# A helical minibinder against a lipocalin-like protein

The starting design is a 63-residue minibinder whose two helices, joined by a loop, lie across the strands of its target, a lipocalin-like domain-containing protein from Bacteroidota.

Target sequence: MRKTSIKIALYGLLSVMTFGTVITSCSNDDDDIMEETVGQGSHYKITVTLDNVNPDDDYVSVVVAGGTGSGKTDVWKVNGVVKTGESAIGLGDNDFAGSTKTYVIETTEPIAAFSGGVQIINYGAPLPVKYKIEKGNETVVNENVTLTGDGADLTKQYSF

Starting design: MSAAKRRLMEKAFRPAERAVKRQEKLFLRWAKKGSKKRRKRAKAKFRRQKREVKAHRREVLAQ

Co-folded model of the target and the binder:
């Protein structure tokens, strides 16, 4: 018997309800509008601030991906620089070890599907984490947490 | 979820998963900098992330 027990861990209630209820107000009355909204997409802005990363003691992975209504995935700019040919953006601990502590990842055109994930593992000094996702004019994720060393981690996945 | 949205989500998940796999080289380089105990614990956390990405994909696509 090859049964997989699927236990959906409850993580980030607000974030889960937000992406699961994106269609709640005016969309609930018009299923056809949902299909048109998928085709139109939204602008996304992801802001990540890590100002105390030590790459000897801290691991960082920030990944975002998405696609337009036509399926184009090369849709990102990072701190104002268009990343031509990049289907996803990935940031690591070394990206935060220099003078740049904040990365703003934005769509270059509206996208109809979004996938984002973060993993930070902290063994160094306490590490303040700010991680925000804006979809259109709405903040749909706003993590503000200090990791307290000794293997403390933030591990989250988001889809819209 | 509509079939059109499902196909778009699948297209978004593939590059995201590939990016996480590419990050694995950086993770392994970082993990070598720590003690054997830290390395073992960190590898468990990294494997958890890989599983959570796949589980999240399944959950989203099953809606």
């Amino acid at each position: 018997m090859r049964k997989t027990s699927i236990k959906i861990a409850l993580y980030g209630l607000l974030s889960v309800m937000t992406f699961g209820t994106v269609i709640t107000s005016c969309s609930n009355d018009d299923d056809d509008i949902m299909e048109e909204t998928v085709g139109q997409g939204s602008h996304y802005k992801i802001t990540v601030t890590l100002d105390n990363v030590n790459p000897d003691d801290d691991y960082v992975s920030v990944v975002v991906a998405g696609g337009t209504g036509s399926g184009k995935t090369d849709v990102w700019k990072v701190n104002g620089v268009v990343k031509t040919g990049e289907s996803a953006i990935g940031l690591g601990d070394n990206d935060f070890a220099g003078s740049t502590k904040t990365y703003v990842i934005e769509t270059t055109e509206p996208i109809a599907a979004f996938s984002g994930g973060v993993q930070i593992i902290n063994y160094g000094a306490p590490l303040p984490v700010k991680y925000k996702i804006e979809k259109g004019n709405e903040t749909v994720v706003n993590e503000n947490v200090t990791l307290t060393g000794d293997g403390a981690d933030l591990t989250k996945q988001y889809s819209f | 979820m509509s079939a059109a949205k499902r196909r778009l989500m699948e297209k978004a998940f593939r590059p995201a998963e590939r990016a996480v796999k590419r990050q694995e080289k950086l993770f392994l380089r970082w993990a070598k900098k720590g003690s054997k105990k830290r390395r073992k614990r960190a590898k468990a956390k990294f494997r958890r992330q890989k599983r959570e990405v796949k589980a999240h994909r399944r959950e989203v696509l099953a809606q």

The binder's first helix runs from target Ala112 and Ala113 toward target Tyr59 and Tyr123, beside the acidic Asp56 and Asp57. The second helix returns past target Asp153 to Ser159.

All structures and binding outcomes here are computed, and none has been tested experimentally. Each variant is built on and compared with the template, meaning the best design so far.

## 1. M9W

Is this binder improved by M9W?

Result: It appears not; predicted binding is about the same. Binder Met9 rests on target Ala113, and the larger tryptophan also reaches Phe114, Ser159 and Phe160. The wider footprint brings no evident benefit, so Met9 stays.

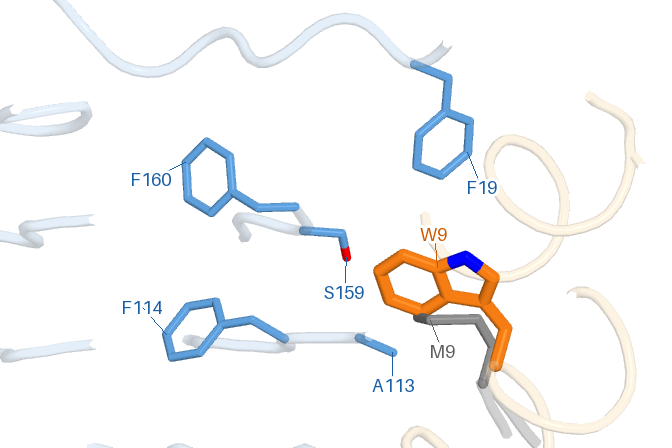
M9W near target Ala113, Phe114 and Phe160, with the old side chain gray, the new one orange and target residues blue. Here and below, any dashes link polar atoms that lie close in one sampled model; the description keeps to bonds found in a majority of the models.

## 2. F27Y

Does F27Y help or harm binding?

Result: It harms predicted binding. Either ring at binder position 27 lies against target Tyr59, but binder Lys45 loses a hydrogen bond to target Gln119. The added hydroxyl may be awkward to accommodate. The template keeps Phe27.

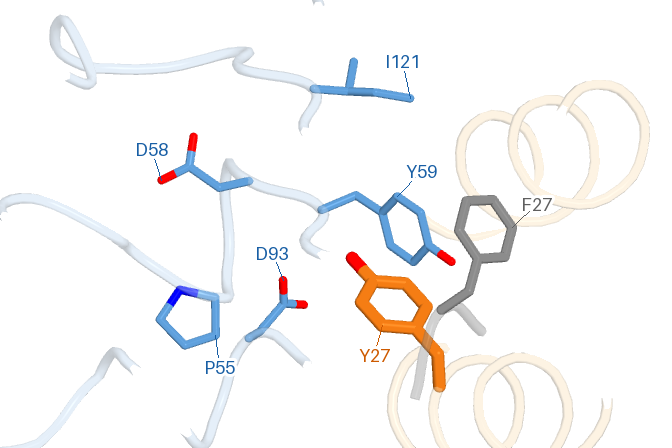
F27Y with target Asp58, Tyr59 and Ile121.

## 3. R38A and E59D

Are R38A and E59D together a favorable change?

Result: No, they are predicted to be strongly unfavorable. In the binder's second helix, Arg38 bonds to the target's Asp56 backbone, forms a salt bridge with Asp57 and leans on Tyr123. Alanine only grazes Tyr123, and the binder shifts. Binder position 59 makes little contact before or after. Arg38 is the likelier source of the loss, though this pair cannot establish that. Neither replacement is kept.

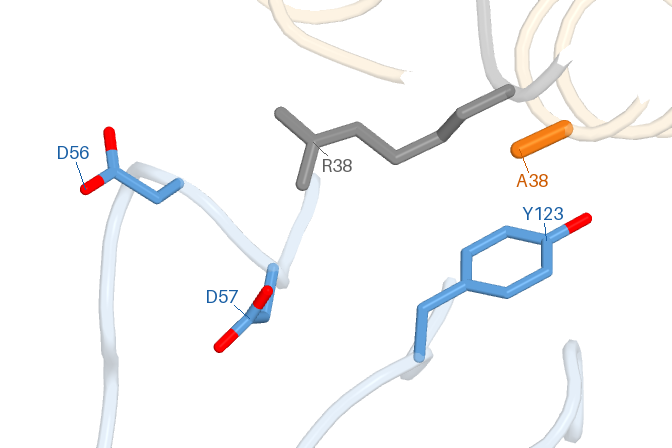
R38A with target Asp56, Asp57 and Tyr123.

## 4. R38L

If the template acquires R38L, which way does binding move?

Result: Sharply downward, in the prediction. Leucine preserves the contact with target Tyr123 but cannot make arginine's polar bonds to Asp56 and Asp57. On this template, nonpolar contact from position 38 seems insufficient, and Arg38 stays.

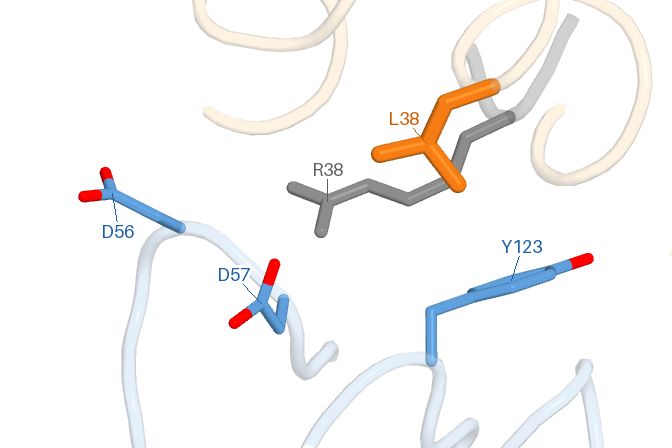
R38L with target Asp56, Asp57 and Tyr123.

## 5. W30F and K45L

Do W30F and K45L mature affinity?

Result: No, they greatly erode computed affinity. Binder Phe30 touches the same patch as tryptophan, including target Tyr59, Ile121 and Tyr123, but has no ring NH to bond to the Asp58 backbone. Binder Leu45 gives up lysine's salt bridge to target Asp153 and its bond to the Gly151 backbone. The pose also moves. Either polar loss could matter, and both replacements are dropped.

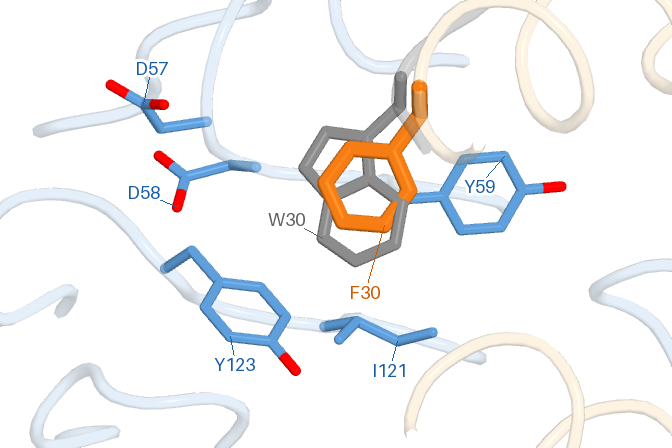
W30F with target Asp58, Tyr59 and Tyr123, the old binder overlaid on the new pose.

## 6. K33E

In brief, what does K33E do to binding?

Result: A large predicted decline. Binder Lys33, at the end of the first helix, forms a salt bridge with target Asp56. Glutamate might repel that aspartate on this template, but the variant cannot be placed reliably, so its contacts are unknown. Lys33 stays.

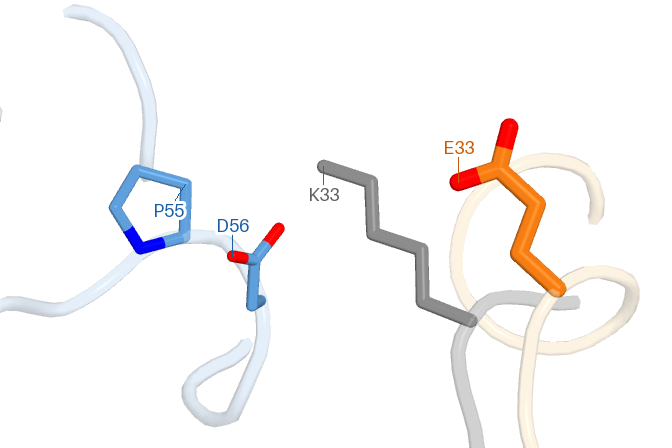
K33E with target Pro55 and Asp56, the variant overlaid on the earlier design's pose.

## 7. M9F

Is the binder improved by M9F?

Result: It appears not; predicted binding worsens. Phenylalanine still meets target Ala113, but the binder moves, and its Arg48 loses a salt bridge to target Asp153. Since tryptophan is tolerated here, bulk alone is an unlikely explanation. The template is unchanged.

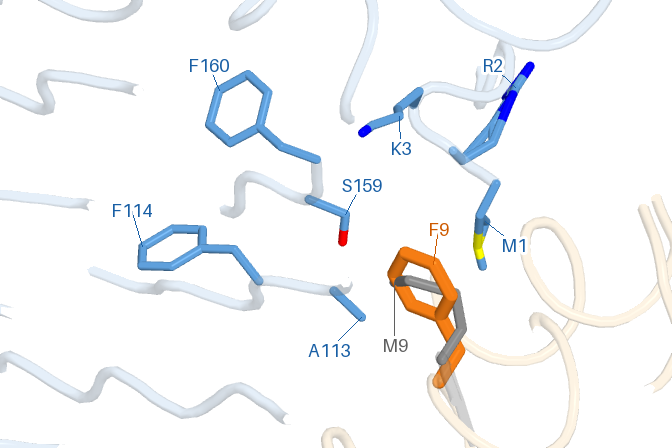
M9F with target Ala113, Phe114 and Phe160.

## 8. K5L

Put plainly, does K5L help or harm?

Result: It harms modeled binding. Binder Lys5, early in the first helix, donates a hydrogen bond to the target's Ala112 backbone. Leucine's side chain cannot, and merely brushes target Val38 and Ala112. That seems a poor exchange, and Lys5 stays.

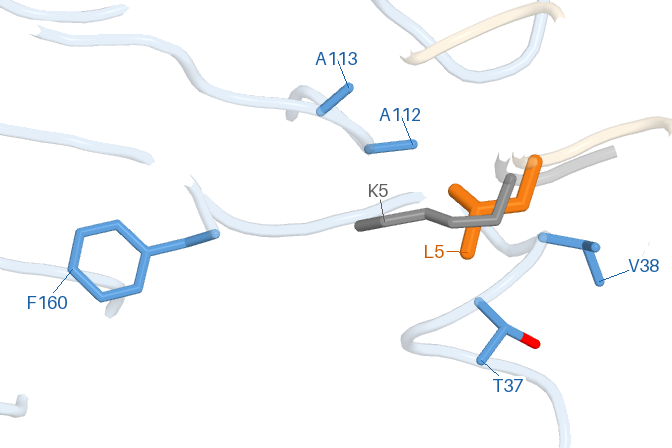
K5L with target Val38, Ala112 and Ala113.

## 9. Q23Y

Could Q23Y be called a favorable change?

Result: It is neutral in the prediction. Binder Gln23 touches target Ser61 and bonds to the Leu91 backbone. Tyrosine does both, spreads over target Val63 and Gly90 through Gly92, and bonds to the Gly92 backbone. These richer contacts do not explain the flat outcome. Gln23 is retained.

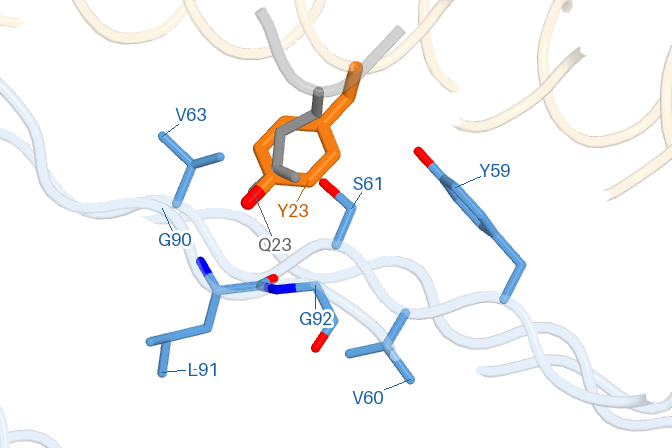
Q23Y with target Ser61, Val63, Leu91 and Gly92.

## 10. K5L and F13A

Suppose the template takes K5L and F13A: where does binding go?

Result: Downward, the prediction says. The binder loses the bond from Lys5 to target Ala112 and the contact from Phe13 to target Ser115. It also shifts, and its Leu8, Met9 and Ala12 lose contacts. K5L is unfavorable alone, so F13A need not be responsible. Neither is carried forward.

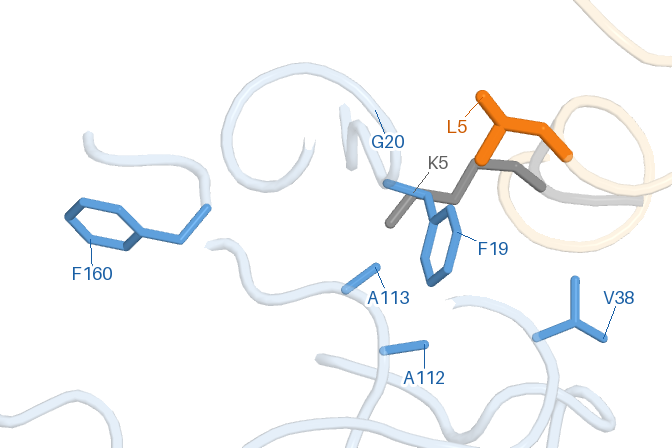
K5L with target Phe19, Val38 and Ala112.

## 11. F27L

Does F27L count as affinity maturation?

Result: No, predicted affinity falls steeply. Leucine still touches target Tyr59, but binder Phe46 parts from that tyrosine, and binder Gln23 trades its bond to target Leu91 for one to Tyr59. Together with F27Y, this suggests that the site prefers a flat ring without a hydroxyl. Phe27 stays.

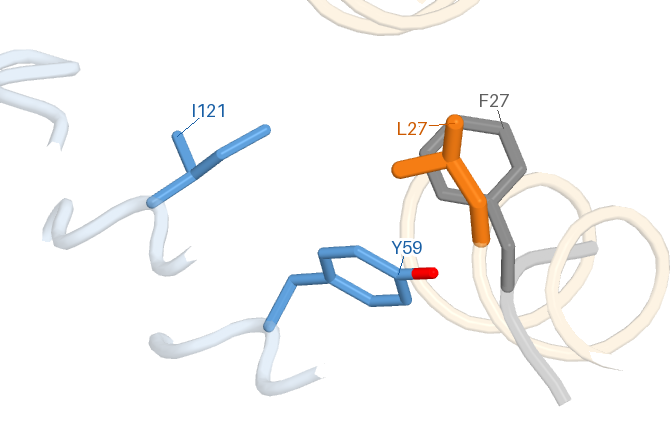
F27L with target Tyr59 and Ile121.

## 12. G34L

What is the predicted effect of G34L?

Result: Improvement. Gly34, in the binder's loop, has no lasting target contact, whereas leucine settles against target Tyr123. Binder Arg38 gains a backbone hydrogen bond with Tyr123 while releasing target Asp56 and Asp57, so those earlier bonds appear dispensable in this setting. Covering the tyrosine ring with a nonpolar side chain plausibly supplies the gain. This variant becomes the template.

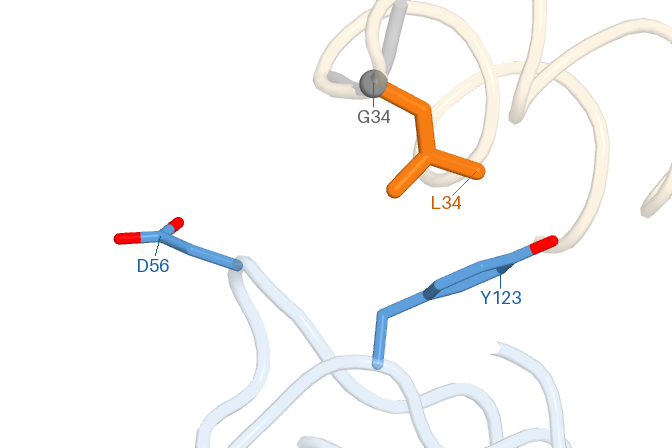
G34L with target Asp56 and Tyr123.

## 13. K11E and A12V

Is the binder improved by K11E with A12V?

Result: It appears so; predicted binding strengthens. Binder Ala12 touches target Gly66, and valine extends to Ala65, Ala113 and Ser115 as well. Binder Leu8 moves from target Gly69 onto Gly67, Thr68 and Ala112, while binder position 11 remains peripheral. Valine may fill space above these small target residues, but its share is not isolated. Both replacements enter the template.

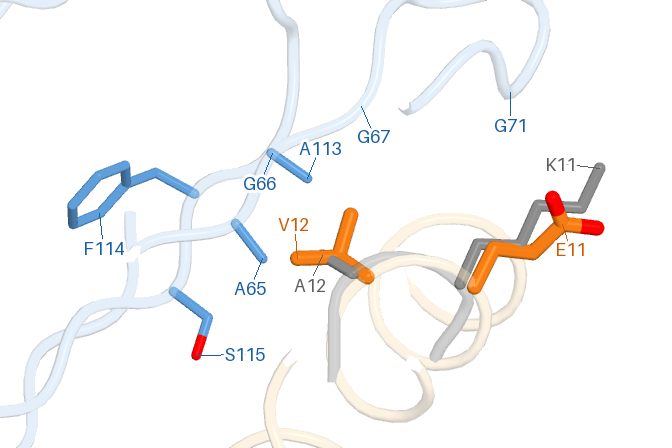
A12V and K11E with target Ala65, Gly66, Ala113 and Ser115.

## 14. V20D

Does V20D help binding or harm it?

Result: It helps, by the computed estimate. Midway along the binder's first helix, valine and aspartate alike only skim target Val63. Elsewhere, binder Lys33 gains a bond to the target's Pro55 backbone, while binder Val12 leaves target Ser115 and binder Lys45 loses its bond to target Gln119. The contacts offer no clear reason for the gain. Asp20 joins the template.

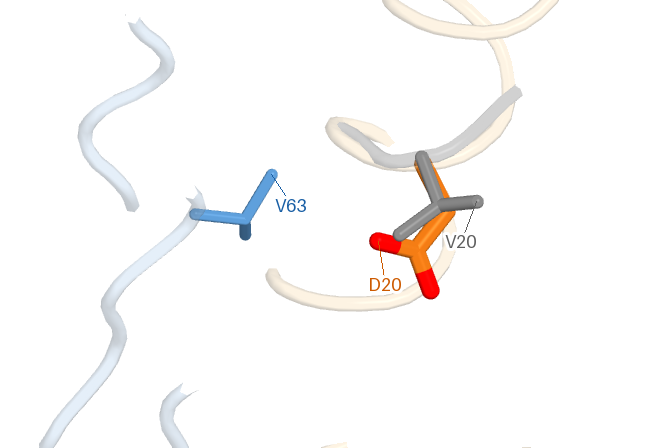
V20D with target Val63.

## 15. L8D

Is L8D favorable for binding?

Result: It is predicted to be neutral. Binder Leu8 lies against target Gly67, Thr68, Ala112 and Ala113, whereas aspartate hardly engages the surface. Binder Val12 picks up target Phe114 and Ser115, which may compensate. The template keeps Leu8.

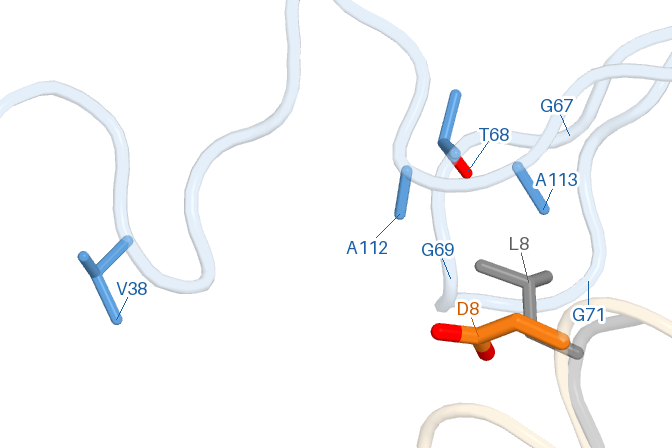
L8D with target Gly67, Thr68, Ala112 and Ala113.

## 16. K33E and V60E

If the template acquires K33E and V60E, which way does binding move?

Result: Probably nowhere; the prediction stays flat. Binder Glu33 loses lysine's bonds to target Pro55 and Asp56, while binder position 60 touches target Ser159 as either valine or glutamate. The contrast with variant 6 suggests that the need for Lys33 depends on context: the intervening replacements, or V60E itself, may cushion its loss. Neither replacement is kept.

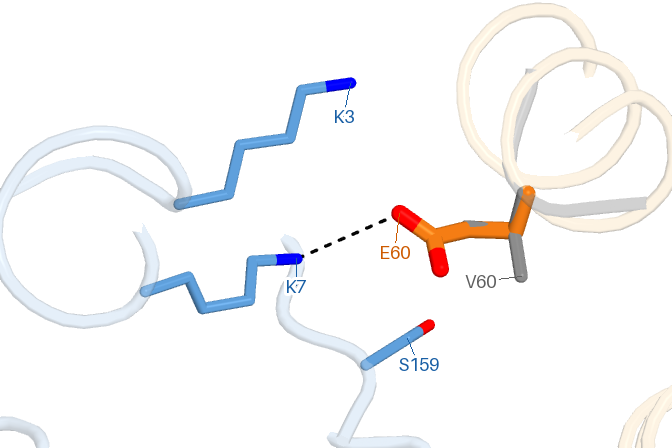
V60E with target Lys3, Lys7 and Ser159, the old binder overlaid on the new pose.

## 17. F13A

Is F13A an affinity-maturing change?

Result: No, modeled affinity stays about level. Trimming binder Phe13 to alanine removes its contact with target Ser115. Meanwhile, binder Gln49 leaves target Thr155 for Ile121 and bonds to the Ile120 and Leu154 backbones. The ring seems dispensable here, perhaps because of that rearrangement. The template is unchanged.

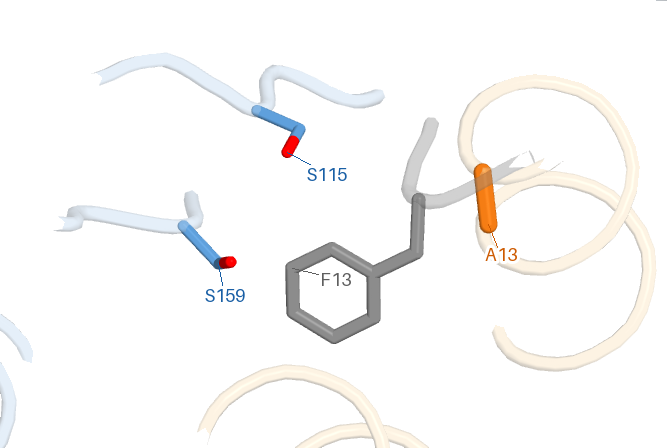
F13A with target Ser115 and Ser159.

## The final design

The best design is variant 14, which carries K11E, A12V, V20D and G34L. It is predicted to bind far better than the start, and its interface is modeled with confidence.

Final sequence: MSAAKRRLMEEVFRPAERADKRQEKLFLRWAKKLSKKRRKRAKAKFRRQKREVKAHRREVLAQ

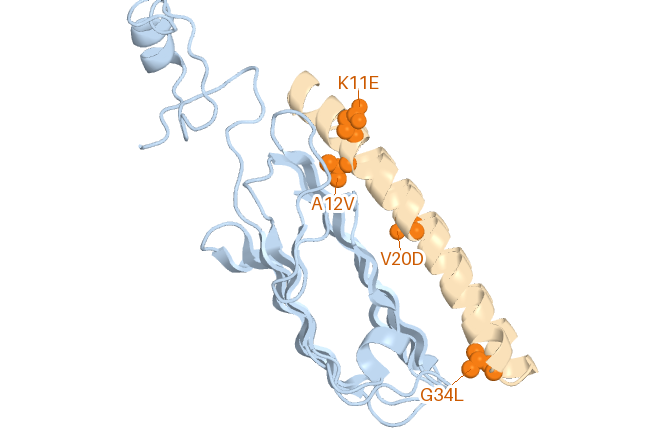
The final complex, with the target pale blue, the binder pale orange and the side chains changed by K11E, A12V, V20D and G34L as orange spheres.

## What this target wants from a binder

The predictions favor close packing around target Tyr59, Ile121 and Tyr123, supplied by the binder's phenylalanine at 27, tryptophan at 30 and leucine at 34, with Phe46 alongside. They also favor binder Arg38 beside target Tyr123, and a hydrogen-bond donor at binder position 5 for the target's Ala112 backbone. Binder Trp30 and Lys45 make polar bonds to target Asp58 and Asp153, respectively, and are best retained, though they are tested only together.

Over target Ala65 and Gly66, the predictions favor a compact valine at binder position 12, accompanied by Glu11. Aspartate is preferred to valine at binder position 20, for unclear reasons. Binder positions 8, 13 and 23 each tolerate a quite different side chain.

The binder replacements to avoid, on these predictions, are tyrosine or leucine at 27, leucine at 5, phenylalanine at 9, and leucine or probably alanine at 38. Reversing the charge at 33 is risky and depends on context. Larger side chains that add contact, such as Trp9 and Tyr23, do not by themselves raise predicted affinity.